# Side-chain swaps in a minibinder against WD repeat and FYVE domain-containing protein 2

The target is WD repeat and FYVE domain-containing protein 2 from Hemiptera, possibly a single domain of it.

Target sequence: MAAQIKPGPSSSNDKFNSSRKPVLLAKLEGCSDNVNKAIIIPETDGVISVSSDRSVRVWLKRDSGQYWPSICNYLPSPAVDLFYRPISRQLFVGQENGTISEFILEEDFNRMEPVGDILAHYGRITGMIWTEVAIDGTEEQWILSTSRDKRFQYHNAKNGNPIGPPFVCAAWCTSLEYPLN

Starting minibinder: MKIISGEMEDLDITPEEFIELLEDAGYDEELGSRPPRFLFDLEGYRVLVVRKRLSDDDDDDEEYEYTLQVRR

Computed backbone of the complex, before any changes:
Amino acid sequence: MAAQIKPGPSSSNDKFNSSRKPVLLAKLEGCSDNVNKAIIIPETDGVISVSSDRSVRVWLKRDSGQYWPSICNYLPSPAVDLFYRPISRQLFVGQENGTISEFILEEDFNRMEPVGDILAHYGRITGMIWTEVAIDGTEEQWILSTSRDKRFQYHNAKNGNPIGPPFVCAAWCTSLEYPLN
Amino acid sequence: MKIISGEMEDLDITPEEFIELLEDAGYDEELGSRPPRFLFDLEGYRVLVVRKRLSDDDDDDEEYEYTLQVRR
Repeated sequence: MAAQIKPGPSSSNDKFNSSRKPVLLAKLEGCSDNVNKAIIIPETDGVISVSSDRSVRVWLKRDSGQYWPSICNYLPSPAVDLFYRPISRQLFVGQENGTISEFILEEDFNRMEPVGDILAHYGRITGMIWTEVAIDGTEEQWILSTSRDKRFQYHNAKNGNPIGPPFVCAAWCTSLEYPLN
Repeated sequence: MKIISGEMEDLDITPEEFIELLEDAGYDEELGSRPPRFLFDLEGYRVLVVRKRLSDDDDDDEEYEYTLQVRR
């Protein structure tokens, strides 16, 4: 005997009878390995992801309401972290080999243009933090990166040059798997 | 074992509660598939769910991390 769930006799029951209801909008497929980080793109309904399969992917919501792949770009090493700046459409992707790759996303998010690489570390990137610093009344943009090479390193985001020596963090290595962002 | 984290912004629910909500709504098979990346709507918010496997060496129970991000 099949059990039947019937609505009660209430006239307007969804507010009173249901818990909160999540609705699946999209299943974003294509990666063949872990997705290490993904973000919702603030300017659009889209998503950016980075994966151990070395891909950087963008999905966009089309006029039909369905999500479609817009970009799939491959890096030389597993992609493990990302940082996206909406104001400039800059995308920074941290990799297993310690490289940070920079891209600019075009306004329609259908292409990304490579800008350059920062050879920041000798091991897997574990975190990247954007920092703005005022020097002599001028703002500079810096990236602080962390790595399994047990180092923290600042880089100038504009030219990719290191800023000062790296910090070596032997005491922190056990607690840096989950950086505070 | 599951590790669940995320920023929920103004959406009044914890990341752990959202994962339970998905399981109760019948999405538990999707949450277990590899590699899962899902975008949900809850009360007008977009909630991005990413599951990452933490260990390939575990012979019995695999450990997962769910990371959530929310935007209107």

All structures and binding effects described here come from computational prediction, not from experiments at the bench.

## L48I, V50Y and K52F

With L48I, V50Y and K52F in its third strand, the binder is predicted to bind more weakly, so the starting design remains the baseline. I48 covers the same target patch as leucine: A38, I39, I40 and V47. Y50 trades a nonpolar contact with target V35 for a hydrogen bond to N34, which F52 only grazes. The pose shifts, perhaps because two rings are hard to accommodate here.

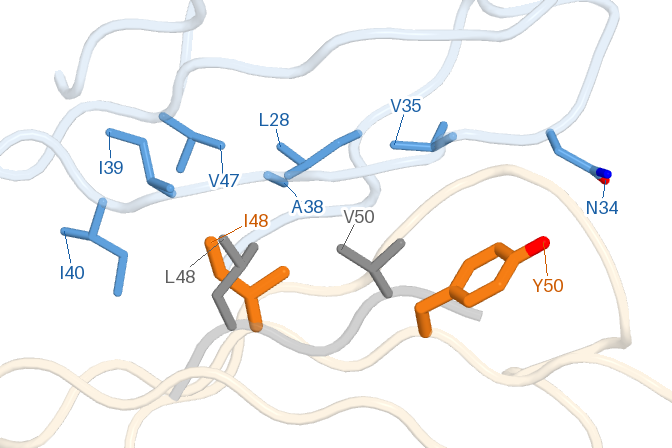
Binder swaps L48I and V50Y near target N34, V35 and I40, with old side chains gray, new ones orange and target residues blue. Dashes in these pictures mark polar contacts in a single prediction; the text counts only contacts that most of the models share.

## F40Q, R46M and V50L

The combination F40Q, R46M and V50L is predicted to bind far more weakly and is dropped. In the baseline, F40 lies against target V23 and L24, R46 forms a salt bridge with target D45, and V50 touches target V35. The variant cannot be placed reliably, so there are no new contacts to interpret.

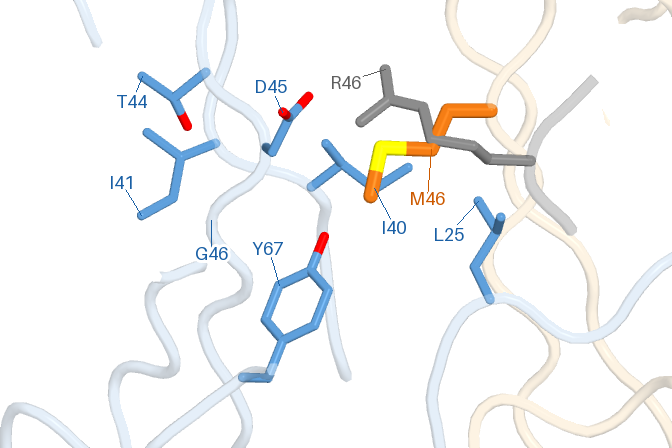
Binder swap R46M near target I40, T44 and D45.

## E30D, F40M and L48I

Swapping in E30D, F40M and L48I gives weaker predicted binding, and the baseline stands. D30, in the second helix, gains a salt bridge to target K27. M40 still meets target V23 and L24 and adds P22, while I48 keeps leucine's partners. These contacts do not explain the decline.

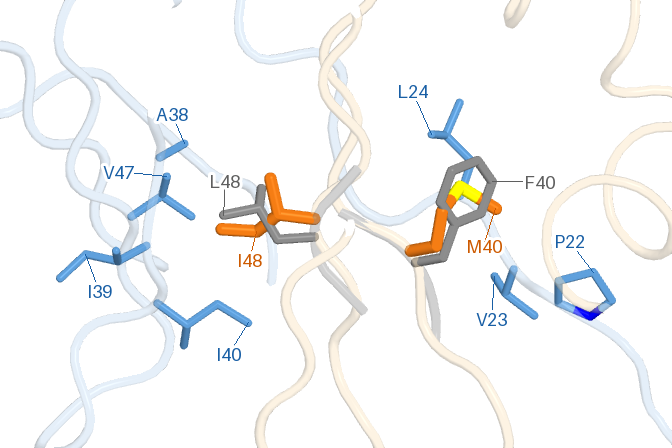
Binder swaps L48I and F40M with target P22 to L24, A38 to I40 and V47.

## P36T, K52R and Q69Y

The variant carrying P36T, K52R and Q69Y is predicted to bind more tightly and becomes the baseline. T36, in a loop, makes no lasting target contact, just like the proline. R52 extends lysine's contact with target N34 to V35. In the fourth strand, Y69 gives up glutamine's contact with target I39 and its hydrogen bond to the I40 backbone, resting against K37 and A38 instead. The larger side chains may cover this surface better, but no swap can be credited alone.

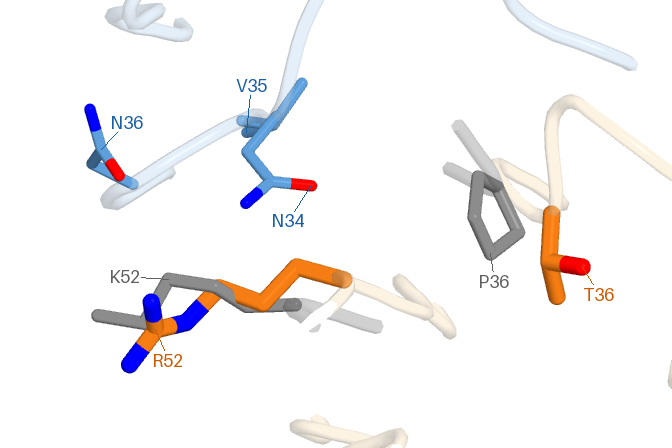
Binder swaps K52R and P36T, shown with target N34, V35 and N36.

## L21A, R37E and R53M

Together, L21A, R37E and R53M weaken predicted binding and are not kept. From the first helix, L21 reaches target N17, R20 and P22, whereas alanine reaches only P22. E37 retains the backbone bond to target L28 and adds contact with W59 and a hydrogen bond to S49. M53 preserves the backbone bond to target N34. The reduced helix contact is a plausible cost.

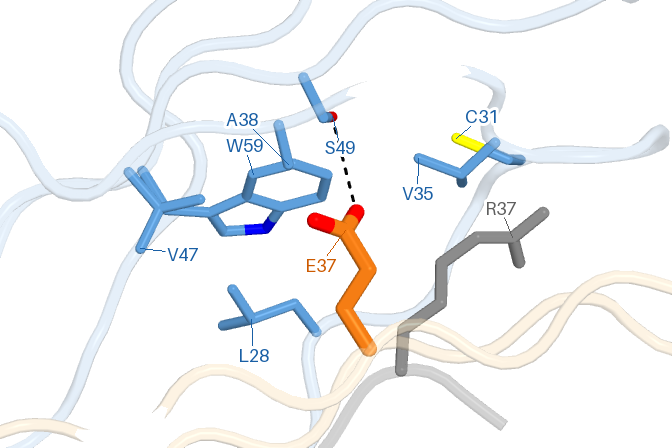
Binder swap R37E among target L28, V35, S49 and W59.

## E30N, F40L and R46V

The model expects a binder with E30N, F40L and R46V to bind more weakly, leaving the baseline unchanged. Position 30 stays marginal. L40 gains target P22 but loses V23, and the short, neutral V46 gives up both target I40 and the D45 salt bridge. Binder L22 and A25 also lose touch with target P22, so several parts of the interface suffer at once.

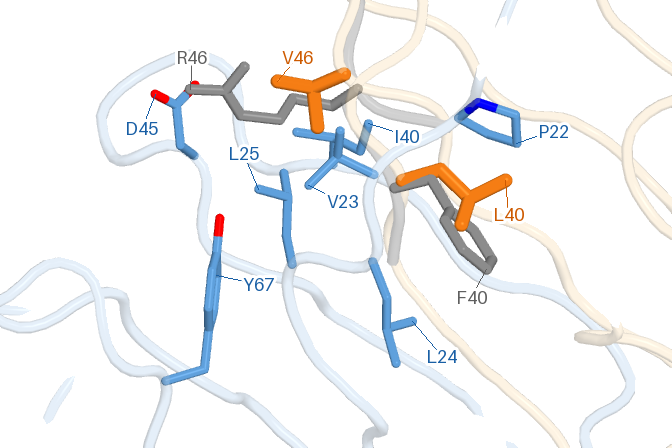
Binder swaps F40L and R46V near target V23, L24, I40 and D45.

## F38N, R52K and Y69Q

Predicted binding is about the same with F38N, R52K and Y69Q, and the baseline is retained. N38 only brushes target L24 and K27, where the ring sat snugly. K52 lies near the positive target R124, and Q69 recovers its bond to the target I40 backbone. Two earlier swaps are undone here without a net penalty, which cautions against treating R52 or Y69 as essential.

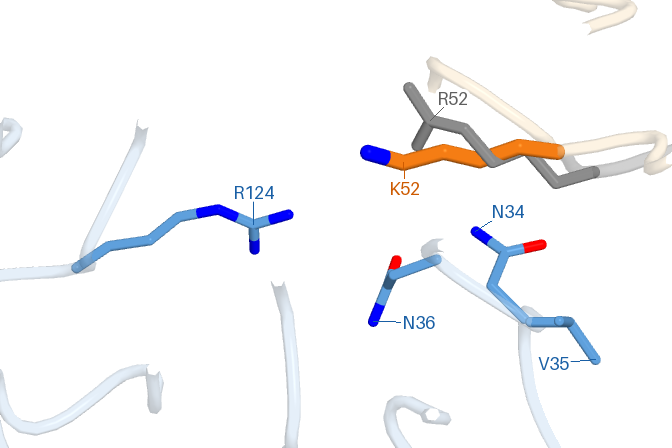
Binder swap R52K with target N34, V35, N36 and R124.

## L11G, R37E and L48I

A variant with L11G, R37E and L48I is predicted to bind more weakly and is set aside. G11 loses only a faint contact with target R20, but the neighboring binder D12 loses its backbone bond to that residue, perhaps because glycine loosens the loop. E37 again bonds to target S49, and I48 adds target A38 and I39. Binder R53's backbone bond to target N34 also disappears.

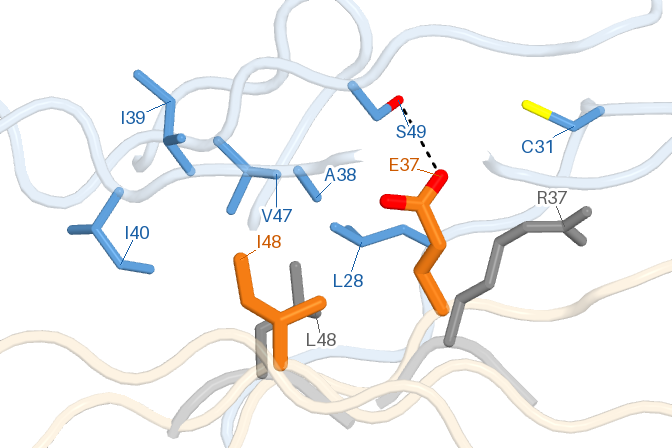
Binder swaps R37E and L48I near target L28, S49, I40 and V47.

## D12G, T36G and R52K

Introducing D12G, T36G and R52K lowers the predicted affinity, so none is carried forward. G12 loses the backbone bond to target R20, although binder L11 picks one up. G36 has no stable target partner. K52 exchanges target V35 for a hydrogen bond to N36, again near R124. Since K52 has already appeared without a net loss, added flexibility from the glycines is a reasonable suspect.

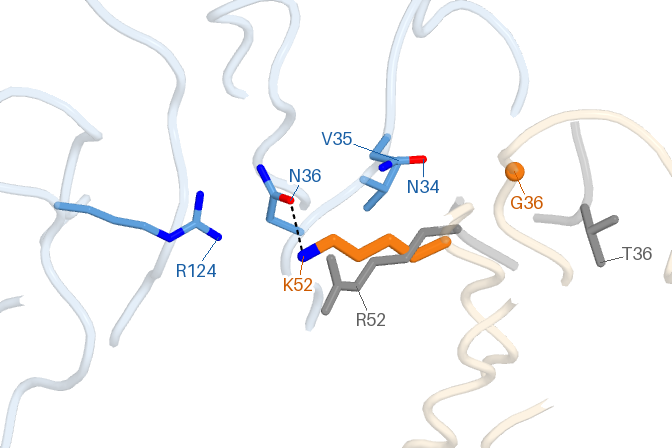
Binder swaps R52K and T36G, shown with target N34, V35, N36 and R124.

## D12Q, L21D and R52S

For D12Q, L21D and R52S, the prediction is weaker binding, and the baseline holds. Q12 no longer bonds to target R20, and S52 is too short to do more than skim target N34 and V35. D21 loses all of leucine's contacts, while binder L22 and A25 come off target P22. A carboxylate is probably a poor fit for a helix face that covers a proline ring.

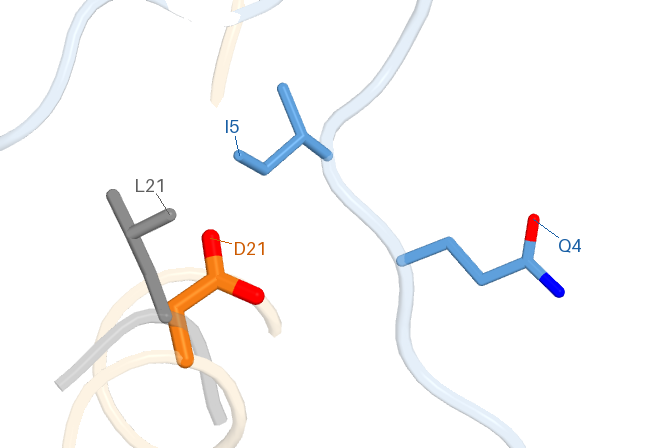
Binder swap L21D with target Q4 and I5, the old binder laid onto the new pose.

## D12E, Y27R and L39F

With D12E, Y27R and L39F, the binder is predicted to bind far more weakly, and the swaps are discarded. E12 keeps the backbone bond to target R20. Y27, in the second helix, lies against target P22 and L24 and hydrogen-bonds to their backbone; arginine does neither. F39 maintains strand pairing with target L25 and A26 but shifts its side-chain contact from L25 to V47. Losing the tyrosine, which offers both a ring and a hydroxyl, seems the likeliest cause.

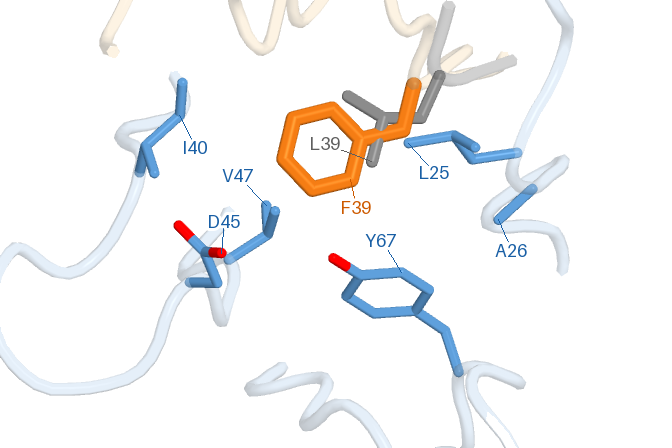
Binder swap L39F among target L25, A26, I40, V47 and Y67.

## A25S, F40L and Y69W

The set A25S, F40L and Y69W brings a large drop in predicted affinity and is not adopted. The more polar S25 hardly meets target P22, and L40 again trades target V23 for P22. W69 finds the same target partners as tyrosine, K37 and A38. Binder L22 also loses target P22, and binder F38 loses target K27, suggesting a poorer fit along this target strand.

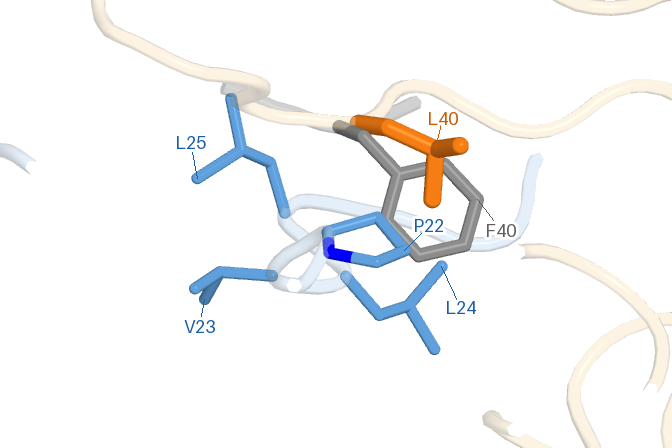
Binder swap F40L beside target P22, V23, L24 and L25.

## K2R, R37P and F38L

The design with K2R, R37P and F38L is predicted to bind more tightly and takes over as the baseline. Position 2 has no persistent target contact before or after. P37 keeps the contacts with target L28 and V35 and the backbone bond to L28, which proline can accept through its carbonyl. L38 covers target L24 and K27 as phenylalanine did.

The new contacts arise nearby: binder R34 hydrogen-bonds to target N34, and binder P35 meets target D33 and N34. Proline at 37 may stiffen the loop in a useful shape, though its effect is not isolated.

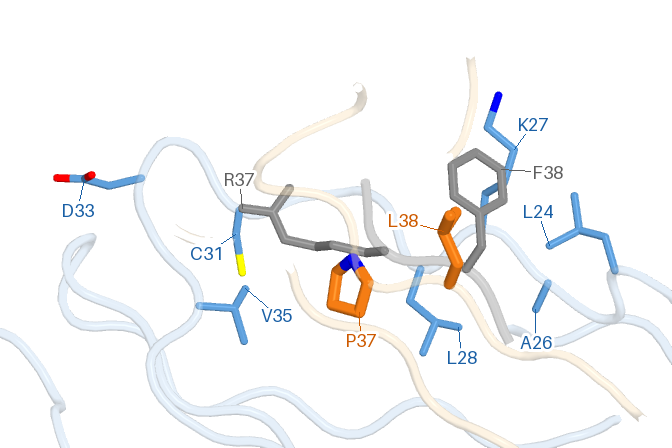
Binder swaps R37P and F38L near target L24, K27, L28 and V35.

## R34N, D41E and R71V

R34N, D41E and R71V leave predicted binding essentially unchanged, and the baseline stays. Asparagine at binder position 34 loses the hydrogen bond to target N34, so that bond appears dispensable. E41 still pairs with target V23 through its backbone and touches L25. In the fourth strand, V71 keeps target I40 but cannot reach P42.

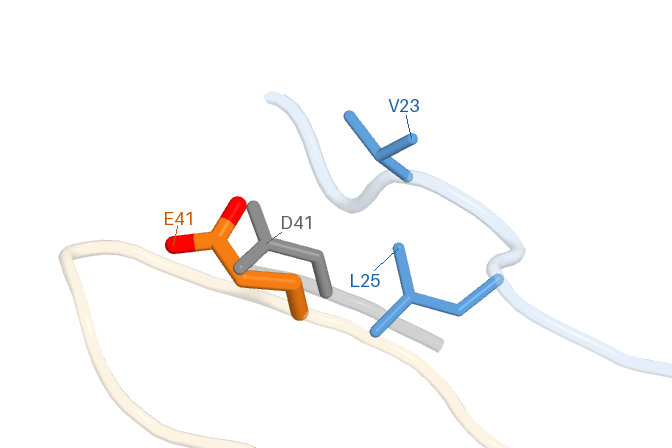
Binder swap D41E beside target V23 and L25.

## L11M, L38R and R46A

Weaker binding is predicted for L11M, L38R and R46A, which are left behind. M11 gains a backbone bond to target R20, and R38 still lies along target L24 and K27, though it brings a positive charge toward that lysine. A46 loses the salt bridge to target D45, the bond to the T44 backbone and most contact with I40. That loss may matter most, although the binder's loop at R34 and P35 also sheds contacts.

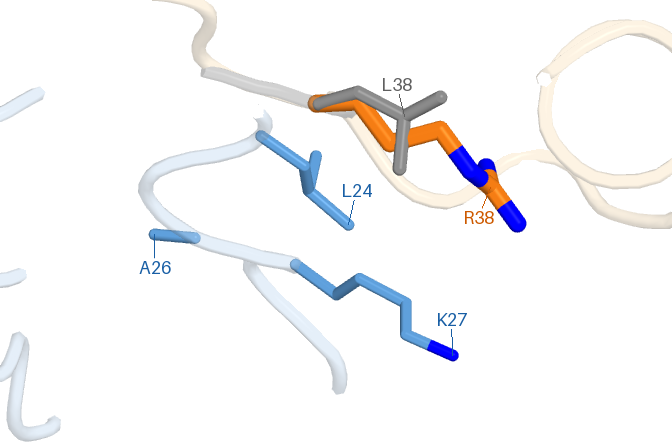
Binder swap L38R with target L24, A26 and K27.

## D12F, D41N and L48I

The variant with D12F, D41N and L48I is predicted to bind about as tightly as the baseline, which is kept. F12 retains the bond to target R20 and N41 the bond to target V23; both use the binder's backbone, which may explain the tolerance. I48 matches leucine's contacts, suggesting that it was not the main problem in earlier variants.

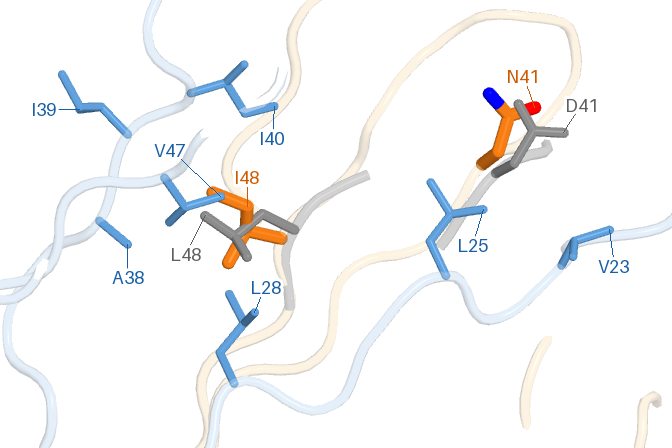
Binder swaps L48I and D41N near target V23, L25, I40 and V47.

## E30K, E43A and R71M

A binder bearing E30K, E43A and R71M is predicted to bind much more weakly and does not replace the baseline. K30 makes no lasting contact, A43 loses the salt bridge to target R20, and M71 keeps target I40 and P42. The pose shifts, and binder L21, A25 and Y27 each lose an interaction. Removing acidic residues near a target stretch bearing R20, K21 and K27 plausibly contributes.

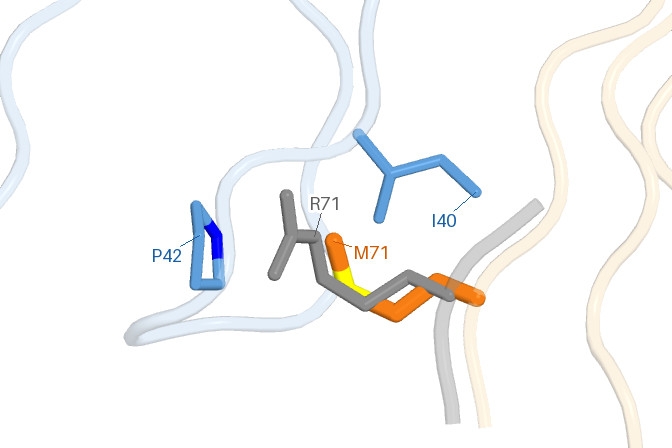
Binder swap R71M beside target I40 and P42.

## What this target wants from a binder

The best design carries K2R, P36T, R37P, F38L, K52R and Q69Y. It is predicted to bind far more tightly than the start, with a confidently modelled interface.

Final minibinder: MRIISGEMEDLDITPEEFIELLEDAGYDEELGSRPTPLLFDLEGYRVLVVRRRLSDDDDDDEEYEYTLYVRR

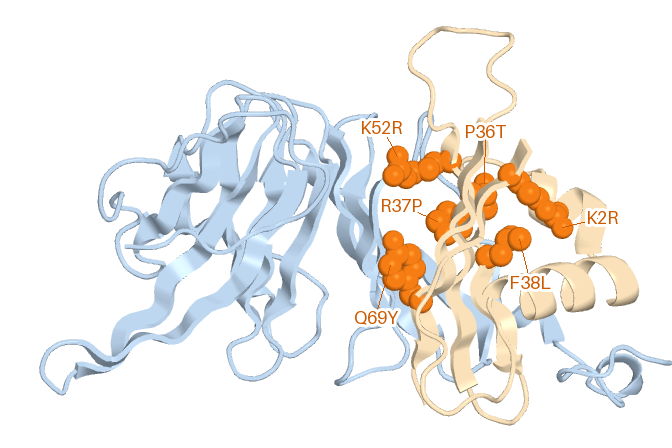
The final complex, with the target pale blue, the binder pale orange and side chains that differ from the start as orange spheres.

The predictions favor a binder whose second strand pairs, through L39 and D41, with the backbone of target V23, L25 and A26. Around it they favor nonpolar cover: binder L21, L22 and A25 over target P22, Y27 against target P22 and L24, and F40 on target V23 and L24. Leucine or isoleucine at binder position 48 suits the target's I40 and V47 patch, and a compact V50 suits target V35.

Complementary charges flank this core, with binder E43 meeting target R20 and binder R46 meeting target D45. The loop leading into the second strand fares best with T36 and P37, followed by L38. Positions 12, 34, 41 and 71 appear more permissive.

Because the swaps came in groups, the warnings are inferences. The predictions argue against replacing Y27, F40, E43 or R46, shrinking or charging L21, making A25 polar, enlarging V50, and putting glycine into the contacting loops.